# Designing a minibinder against a TlpA family protein disulfide reductase

Target, a TlpA family protein disulfide reductase from Mucilaginibacter: MKNTPKLLLLSALLFLLPFYGKAQSAPAEYQQKLDLLQNMVGKPAPAFTAKTIDGKKVDLASLKGKVIVVNFWFVGCLPCEEEMPLLNKLTDQYKDNPNVVFLAFANSTKGSVKSFFKRKTFKYQTVTDAKAIADTYNVSGYPSHFIIDKEGVLKFASIASQDNIDEFLSGKIQGVLAK

Starting binder: QDKEYELKKLLKQYLKIMYRMKKYTQEEIKEDPNPEEIKKDGEEQFEEDRMMYAFKFQQILQKQ

Backbone model:
Amino acid sequence: MKNTPKLLLLSALLFLLPFYGKAQSAPAEYQQKLDLLQNMVGKPAPAFTAKTIDGKKVDLASLKGKVIVVNFWFVGCLPCEEEMPLLNKLTDQYKDNPNVVFLAFANSTKGSVKSFFKRKTFKYQTVTDAKAIADTYNVSGYPSHFIIDKEGVLKFASIASQDNIDEFLSGKIQGVLAK
Amino acid sequence: QDKEYELKKLLKQYLKIMYRMKKYTQEEIKEDPNPEEIKKDGEEQFEEDRMMYAFKFQQILQKQ
């Protein structure tokens, strides 16, 4: 209590110093991105037709009847890469449930994604070259996460990673499964 | 309130990302077939991260 509020305020001010020219507008800009994503929730998810990096065809229509857990990332997105161990754990928790599908869309070339996979494990089925699909999902920040219910309705959308992302997303998946 | 805890947690997350970004650009780019594109994409993500952290700091500071 003594010096703690002053120290926290000083640390917050030092954090904001590199924000030259954006210190007052950045929270509002971020809120606008969140609002755009939230406007999609409760509506039909944008359709996709694509191939995974292994050559498997994936499309929204053929995945109806399943809960689809969607991730958007790219090679060089450090918070995307740092959450992958927890996302792998999440995938493992549902490995015996054929009604839950984990699908990642990389806004990166196939070559860059293949190079990345030589040094990191990611258990989501992965589509590369996915900028067009990311645009239809209004992805404006990374990582982004979406959950699509069995009827193809978007039930959850987020920007950015968080601590315990596996437990957080599992809670959202369970909420969608229970309905 | 746990405002102090939330601010410390958020600051710790930010500093971790800053440190990892510096190390990532020095080590990870060498192995990618398109290193300049990876560098550009990483710089754009870094600006988005700053925006997100500024928003979260503001939300915490405005709590009762």

Every structure and effect described here comes from computational prediction, and none has been confirmed by experiment.

## Step 1: K9R

Lys9, in the binder's first helix, forms a salt bridge with target Asp163. Replacing it with arginine makes no appreciable predicted difference, so the starting binder remains the parent sequence. Arginine keeps the positive charge, but its placement is too uncertain to say whether the bridge survives.

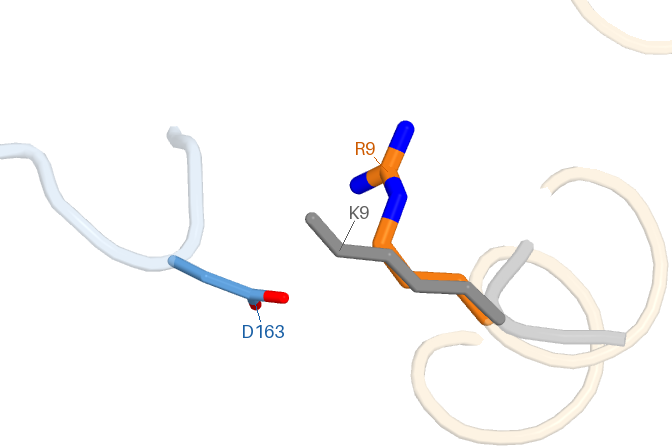
Close-up of K9R with target Asp163, showing the old side chain in gray, the new one in orange and the target in blue. Here and below, any dashes link polar atoms that lie close in one sampled model; only those that persist from model to model count as bonds in the text.

## Step 2: M52E

Met52, in the binder's second helix, rests against target Tyr30. With glutamate here, the prediction stays level and the parent sequence is retained. Glu52 still meets Tyr30, perhaps through the nonpolar stem of its side chain. A few contacts appear elsewhere, while the binder's Lys9 salt bridge disappears.

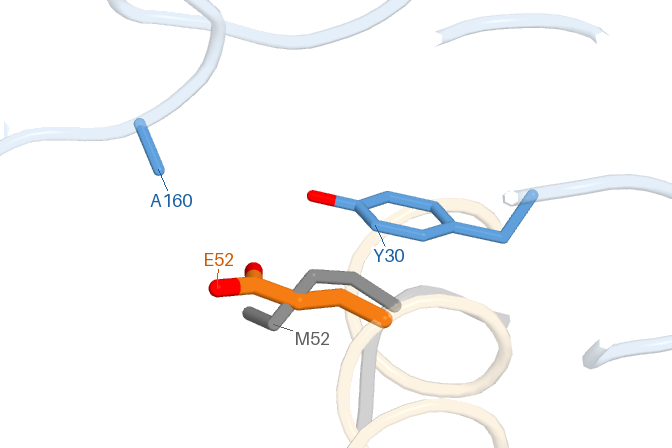
M52E with target Tyr30 and Ala160.

## Step 3: F55W

Binder Phe55, in the second helix, lies against target Pro27, Tyr30, Gln31 and Leu34. Tryptophan brings neither a predicted gain nor a loss and is not adopted. It keeps all these partners and adds a hydrogen bond to Gln31, so the site appears to accept a larger ring without rewarding it.

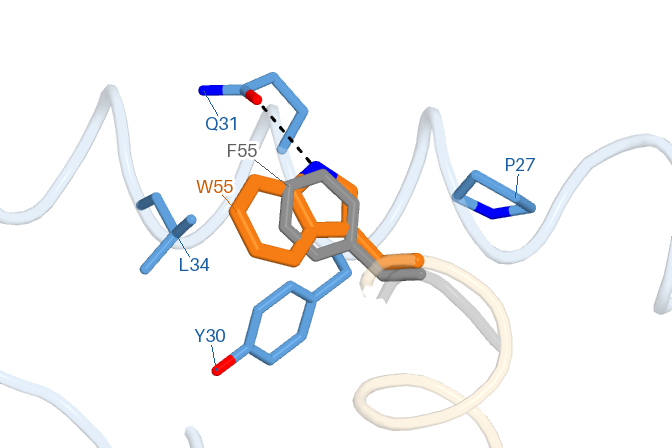
F55W with target Pro27, Tyr30, Gln31 and Leu34.

## Step 4: E4P

Near the start of the first helix, binder Glu4 touches target Leu8. Mutation to proline is neutral in the prediction and is set aside. Pro4 only grazes target Thr4 and Leu8. Proline is often tolerated in a helix's first turn, and the original contact probably contributes little.

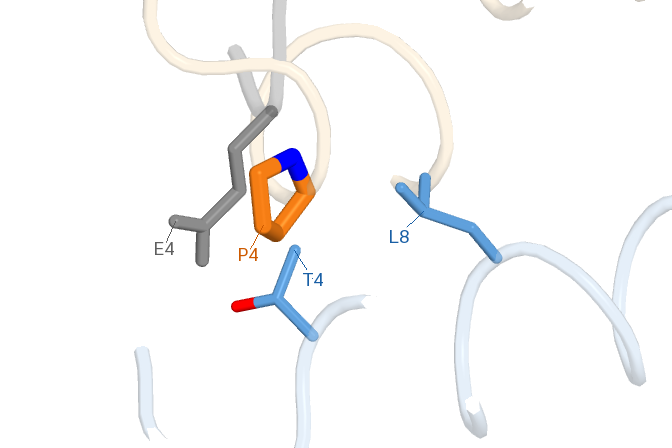
E4P with target Thr4 and Leu8.

## Step 5: K9N

Binder Lys9, the partner of target Asp163, now becomes the shorter, uncharged asparagine. The predicted result is essentially unchanged, as is the parent sequence. Asn9 makes no consistent contact with the target, which suggests that the salt bridge is dispensable.

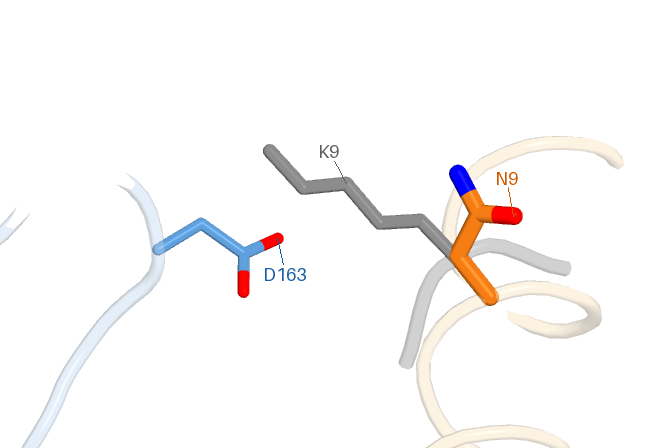
K9N with target Asp163.

## Step 6: M52Y

Tyrosine replaces binder Met52 beside target Tyr30. A predicted loss follows, and methionine stays. No reliable placement emerges for the tyrosine, so contacts cannot explain the result. Since glutamate is tolerated here, the bulk of a rigid ring is a likelier problem than polarity.

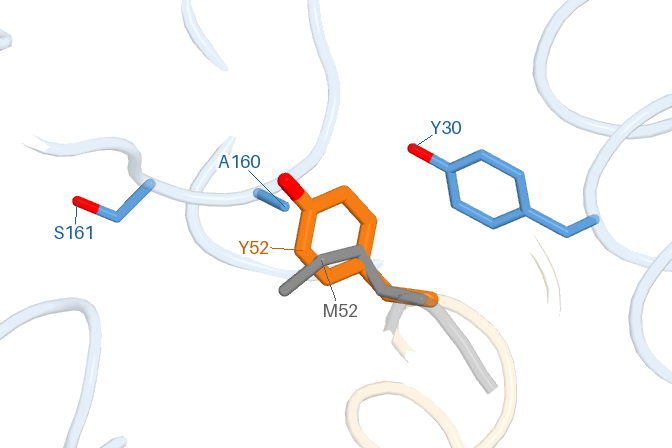
M52Y with target Tyr30, Ala160 and Ser161.

## Step 7: M21L

In the first helix, binder Met21 sits against target Leu78. Leucine leaves the prediction about where it was and is not carried forward. It touches the same Leu78, and either hydrophobic side chain seems adequate to cover this spot.

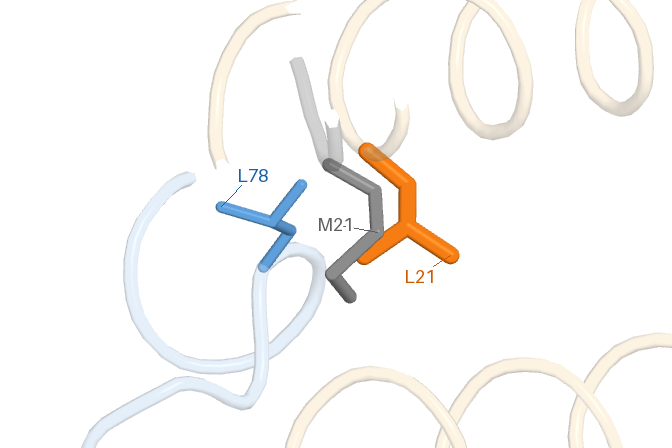
M21L with target Leu78.

## Step 8: E31L

Binder Glu31, at the end of the first helix, makes a backbone hydrogen bond to target Ser115. Substituting leucine produces a large predicted gain, and this variant becomes the parent sequence.

Leu31 preserves the hydrogen bond and also lies against target Arg119. Although arginine has a charged tip, its long hydrocarbon stem can pack with a leucine. Nearby, binder Tyr24, Glu28 and Pro33 gain contacts with target Cys77, Gly76 and Ser115, respectively, while the distant Lys9 salt bridge is lost. Better nonpolar packing at this end of the helix is a plausible cause, though similar contacts appear with M52E to no benefit.

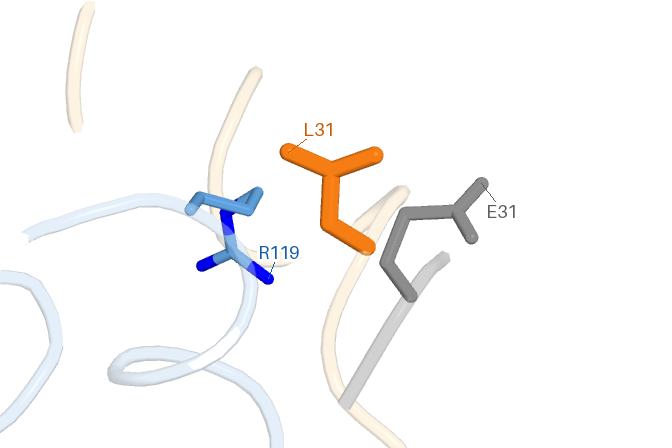
E31L with target Arg119.

## Step 9: I38V

Ile38, early in the binder's second helix, contacts target Val75. Shortening it to valine gives a predicted loss, so isoleucine is kept. Val38 only brushes target Val75, Gly76 and Ser112. Several other contacts vanish, including a hydrogen bond from binder Asn34 to target Thr109. Isoleucine's extra carbon probably supplies the reach needed to sit firmly on Val75.

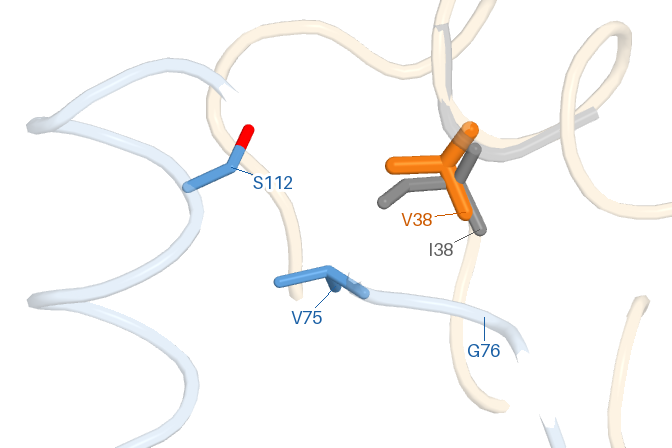
I38V with target Val75, Gly76 and Ser112.

## Step 10: E47W

Binder Glu47, in the second helix, has no persistent partner on the target. Tryptophan in its place causes a large predicted loss and is discarded. The model cannot place it with confidence, leaving the cause unresolved. Even a position without steady contacts may be sensitive to a bulky replacement.

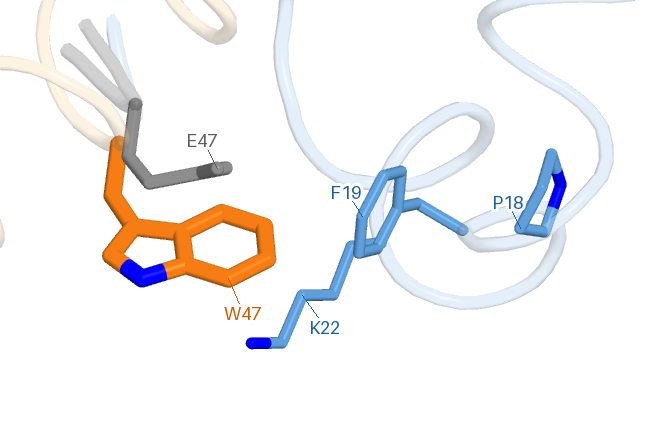
E47W with target Pro18, Phe19 and Lys22.

## Step 11: M51L

In the current parent sequence, Met51 of the second helix touches target Ala26. The change to leucine has no clear predicted effect and is not retained. Leu51 reaches target Glu29 and Tyr30 as well as Ala26, but a longer list of neighbors need not mean a better interface.

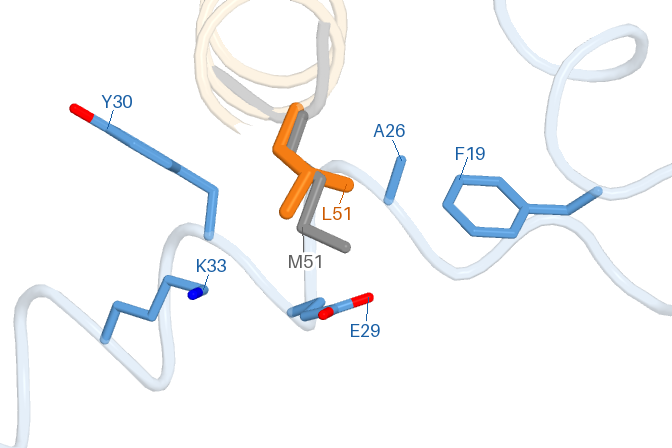
M51L with target Phe19, Ala26, Glu29, Tyr30 and Lys33.

## Step 12: D41N

Binder Asp41, in the second helix, lies against target Phe74. Asparagine yields a predicted gain and joins Leu31 in the parent sequence.

Asn41 keeps the Phe74 contact and adds a hydrogen bond to the backbone of target Asn107. The two side chains are similar in size, but the amide can donate a hydrogen bond and avoids placing a charge beside a hydrophobic ring. Either property could account for the gain. Elsewhere, binder Leu7, Tyr14 and Thr25 pick up contacts, and binder Asn34 loses its hydrogen bond.

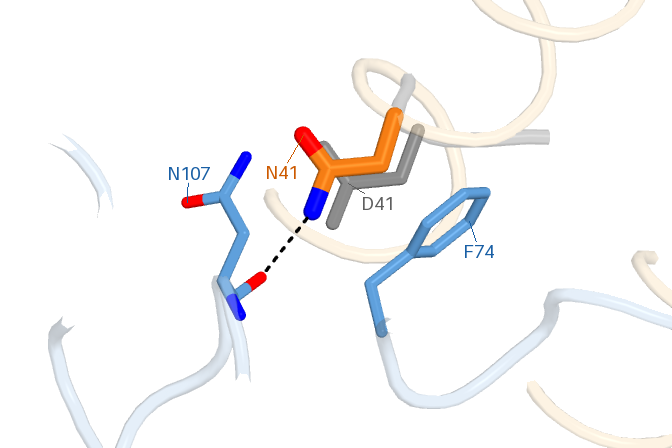
D41N with target Phe74 and Asn107.

## Step 13: E28F

Glu28, in the binder's first helix, touches target Gly76 and forms a salt bridge with Arg119, while lying close to the like-charged target Glu81. The phenylalanine mutation registers a predicted loss and goes no further.

Phe28 contacts target Val75, Gly76 and Phe116 and removes the possible repulsion. However, the salt bridge is gone, and binder Leu31 loses its hold on both Ser115 and Arg119. These losses seem to outweigh the new hydrophobic packing.

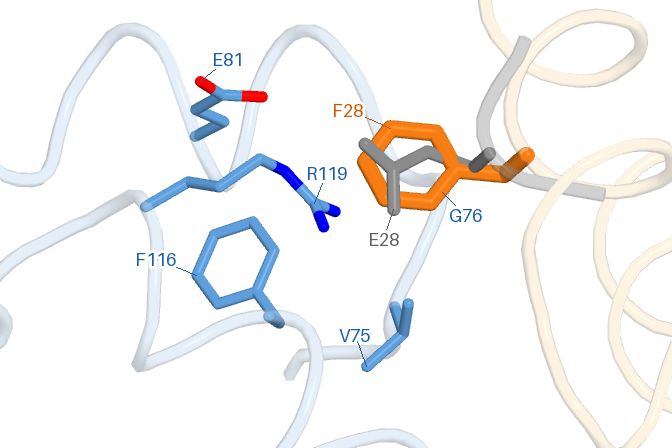
E28F with target Val75, Gly76, Glu81, Phe116 and Arg119.

## Step 14: Y24H

Binder Tyr24, in the first helix, covers target Gly76, Cys77, Leu78 and Glu81 and hydrogen bonds to Glu81. Histidine delivers a predicted gain, so the parent sequence now carries Y24H+E31L+D41N.

His24 gives up Cys77 but keeps the other partners and the hydrogen bond. Binder Glu28 gains a contact with target Val75, while the hydrogen bonds of binder Thr25 and Leu31 disappear. The smaller ring may let the helix settle more comfortably, although the contacts alone do not explain the gain.

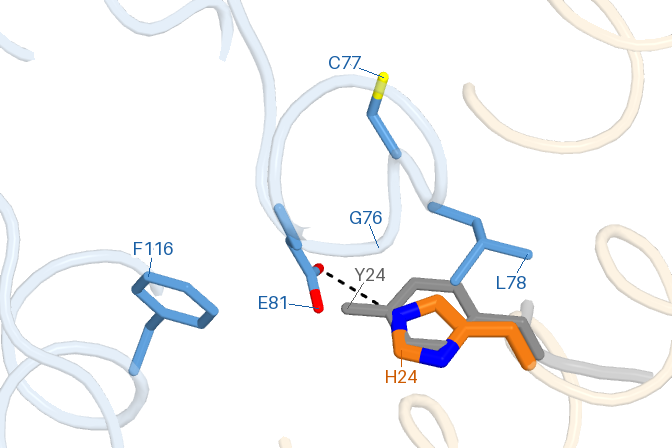
Y24H with target Gly76, Cys77, Leu78, Glu81 and Phe116.

## Step 15: F55Y

Tyrosine replaces binder Phe55, still seated against target Pro27, Tyr30, Gln31 and Leu34. The prediction hardly moves, and phenylalanine remains. Like tryptophan, tyrosine preserves this packing and hydrogen bonds to Gln31. The new bond may merely replace one that the glutamine could make with water.

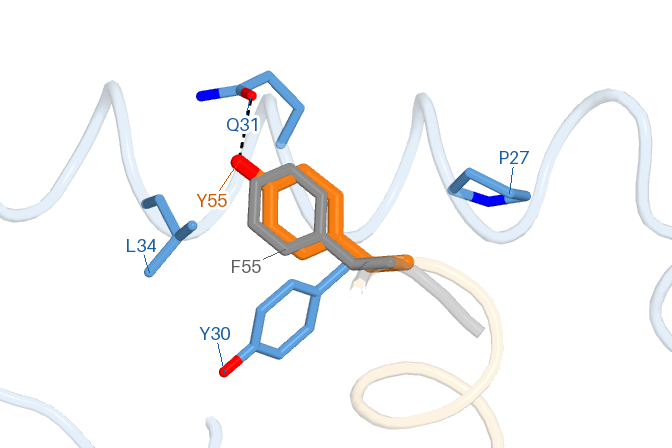
F55Y with target Pro27, Tyr30, Gln31 and Leu34.

## Step 16: M51L

In the updated parent sequence, Met51 touches target Ala26, Glu29 and Tyr30. Leucine, tried again in this setting, comes out about even in the prediction and is left out. It meets the same residues, suggesting that the two side chains are interchangeable here.

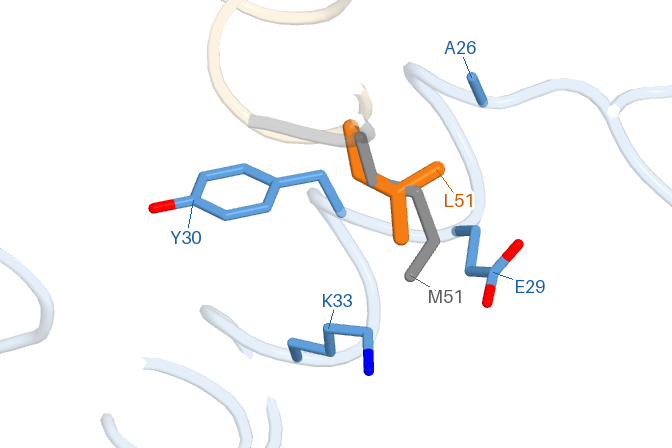
M51L with target Ala26, Glu29, Tyr30 and Lys33.

## Step 17: M52R

Binder Met52 now contacts target Ala160 as well as Tyr30. With arginine there is no meaningful predicted change, and the parent sequence stands. Arg52 keeps both contacts. Methionine, glutamate and arginine all fare alike while tyrosine does worse, so flexibility seems to matter more than charge.

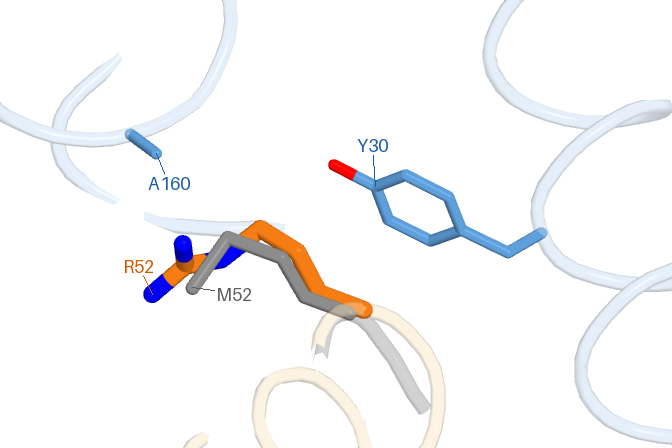
M52R with target Tyr30 and Ala160.

## The final design

The best design overall is Y24H+E31L+D41N, with a confidently modelled interface and a large predicted gain over the starting binder.

Final binder: QDKEYELKKLLKQYLKIMYRMKKHTQEEIKLDPNPEEIKKNGEEQFEEDRMMYAFKFQQILQKQ

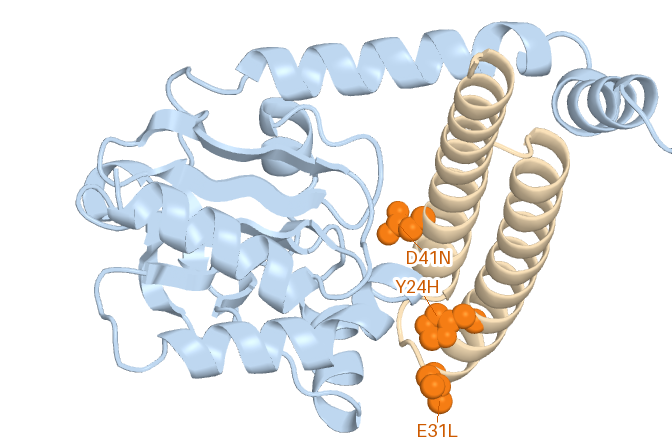
The whole final complex, with the target in pale blue, the binder in pale orange and the side chains that differ from the start as orange spheres.

## What the target wants from a binder

Along the binder's first helix, the predictions favor leucine at 31 against target Arg119, glutamate at 28 to pair with that arginine, and histidine at 24 to hydrogen bond with Glu81. Position 21 takes methionine or leucine against target Leu78.

In the second helix, they favor isoleucine at 38 to reach target Val75 and a neutral amide at 41 beside Phe74 and the Asn107 backbone. On the target helix around Tyr30, binder position 51 accepts methionine or leucine, 52 a flexible chain, and 55 any of the three aromatic residues tried. Binder Arg20, Gln45 and Glu48 also make polar contacts with target Glu82, Tyr142 and Lys33, respectively, but their importance is untested.

The predictions argue against phenylalanine at binder position 28, valine at 38, tryptophan at 47 and tyrosine at 52. They offer little reward for preserving the salt bridge to target Asp163 or adding a hydrogen bond to target Gln31.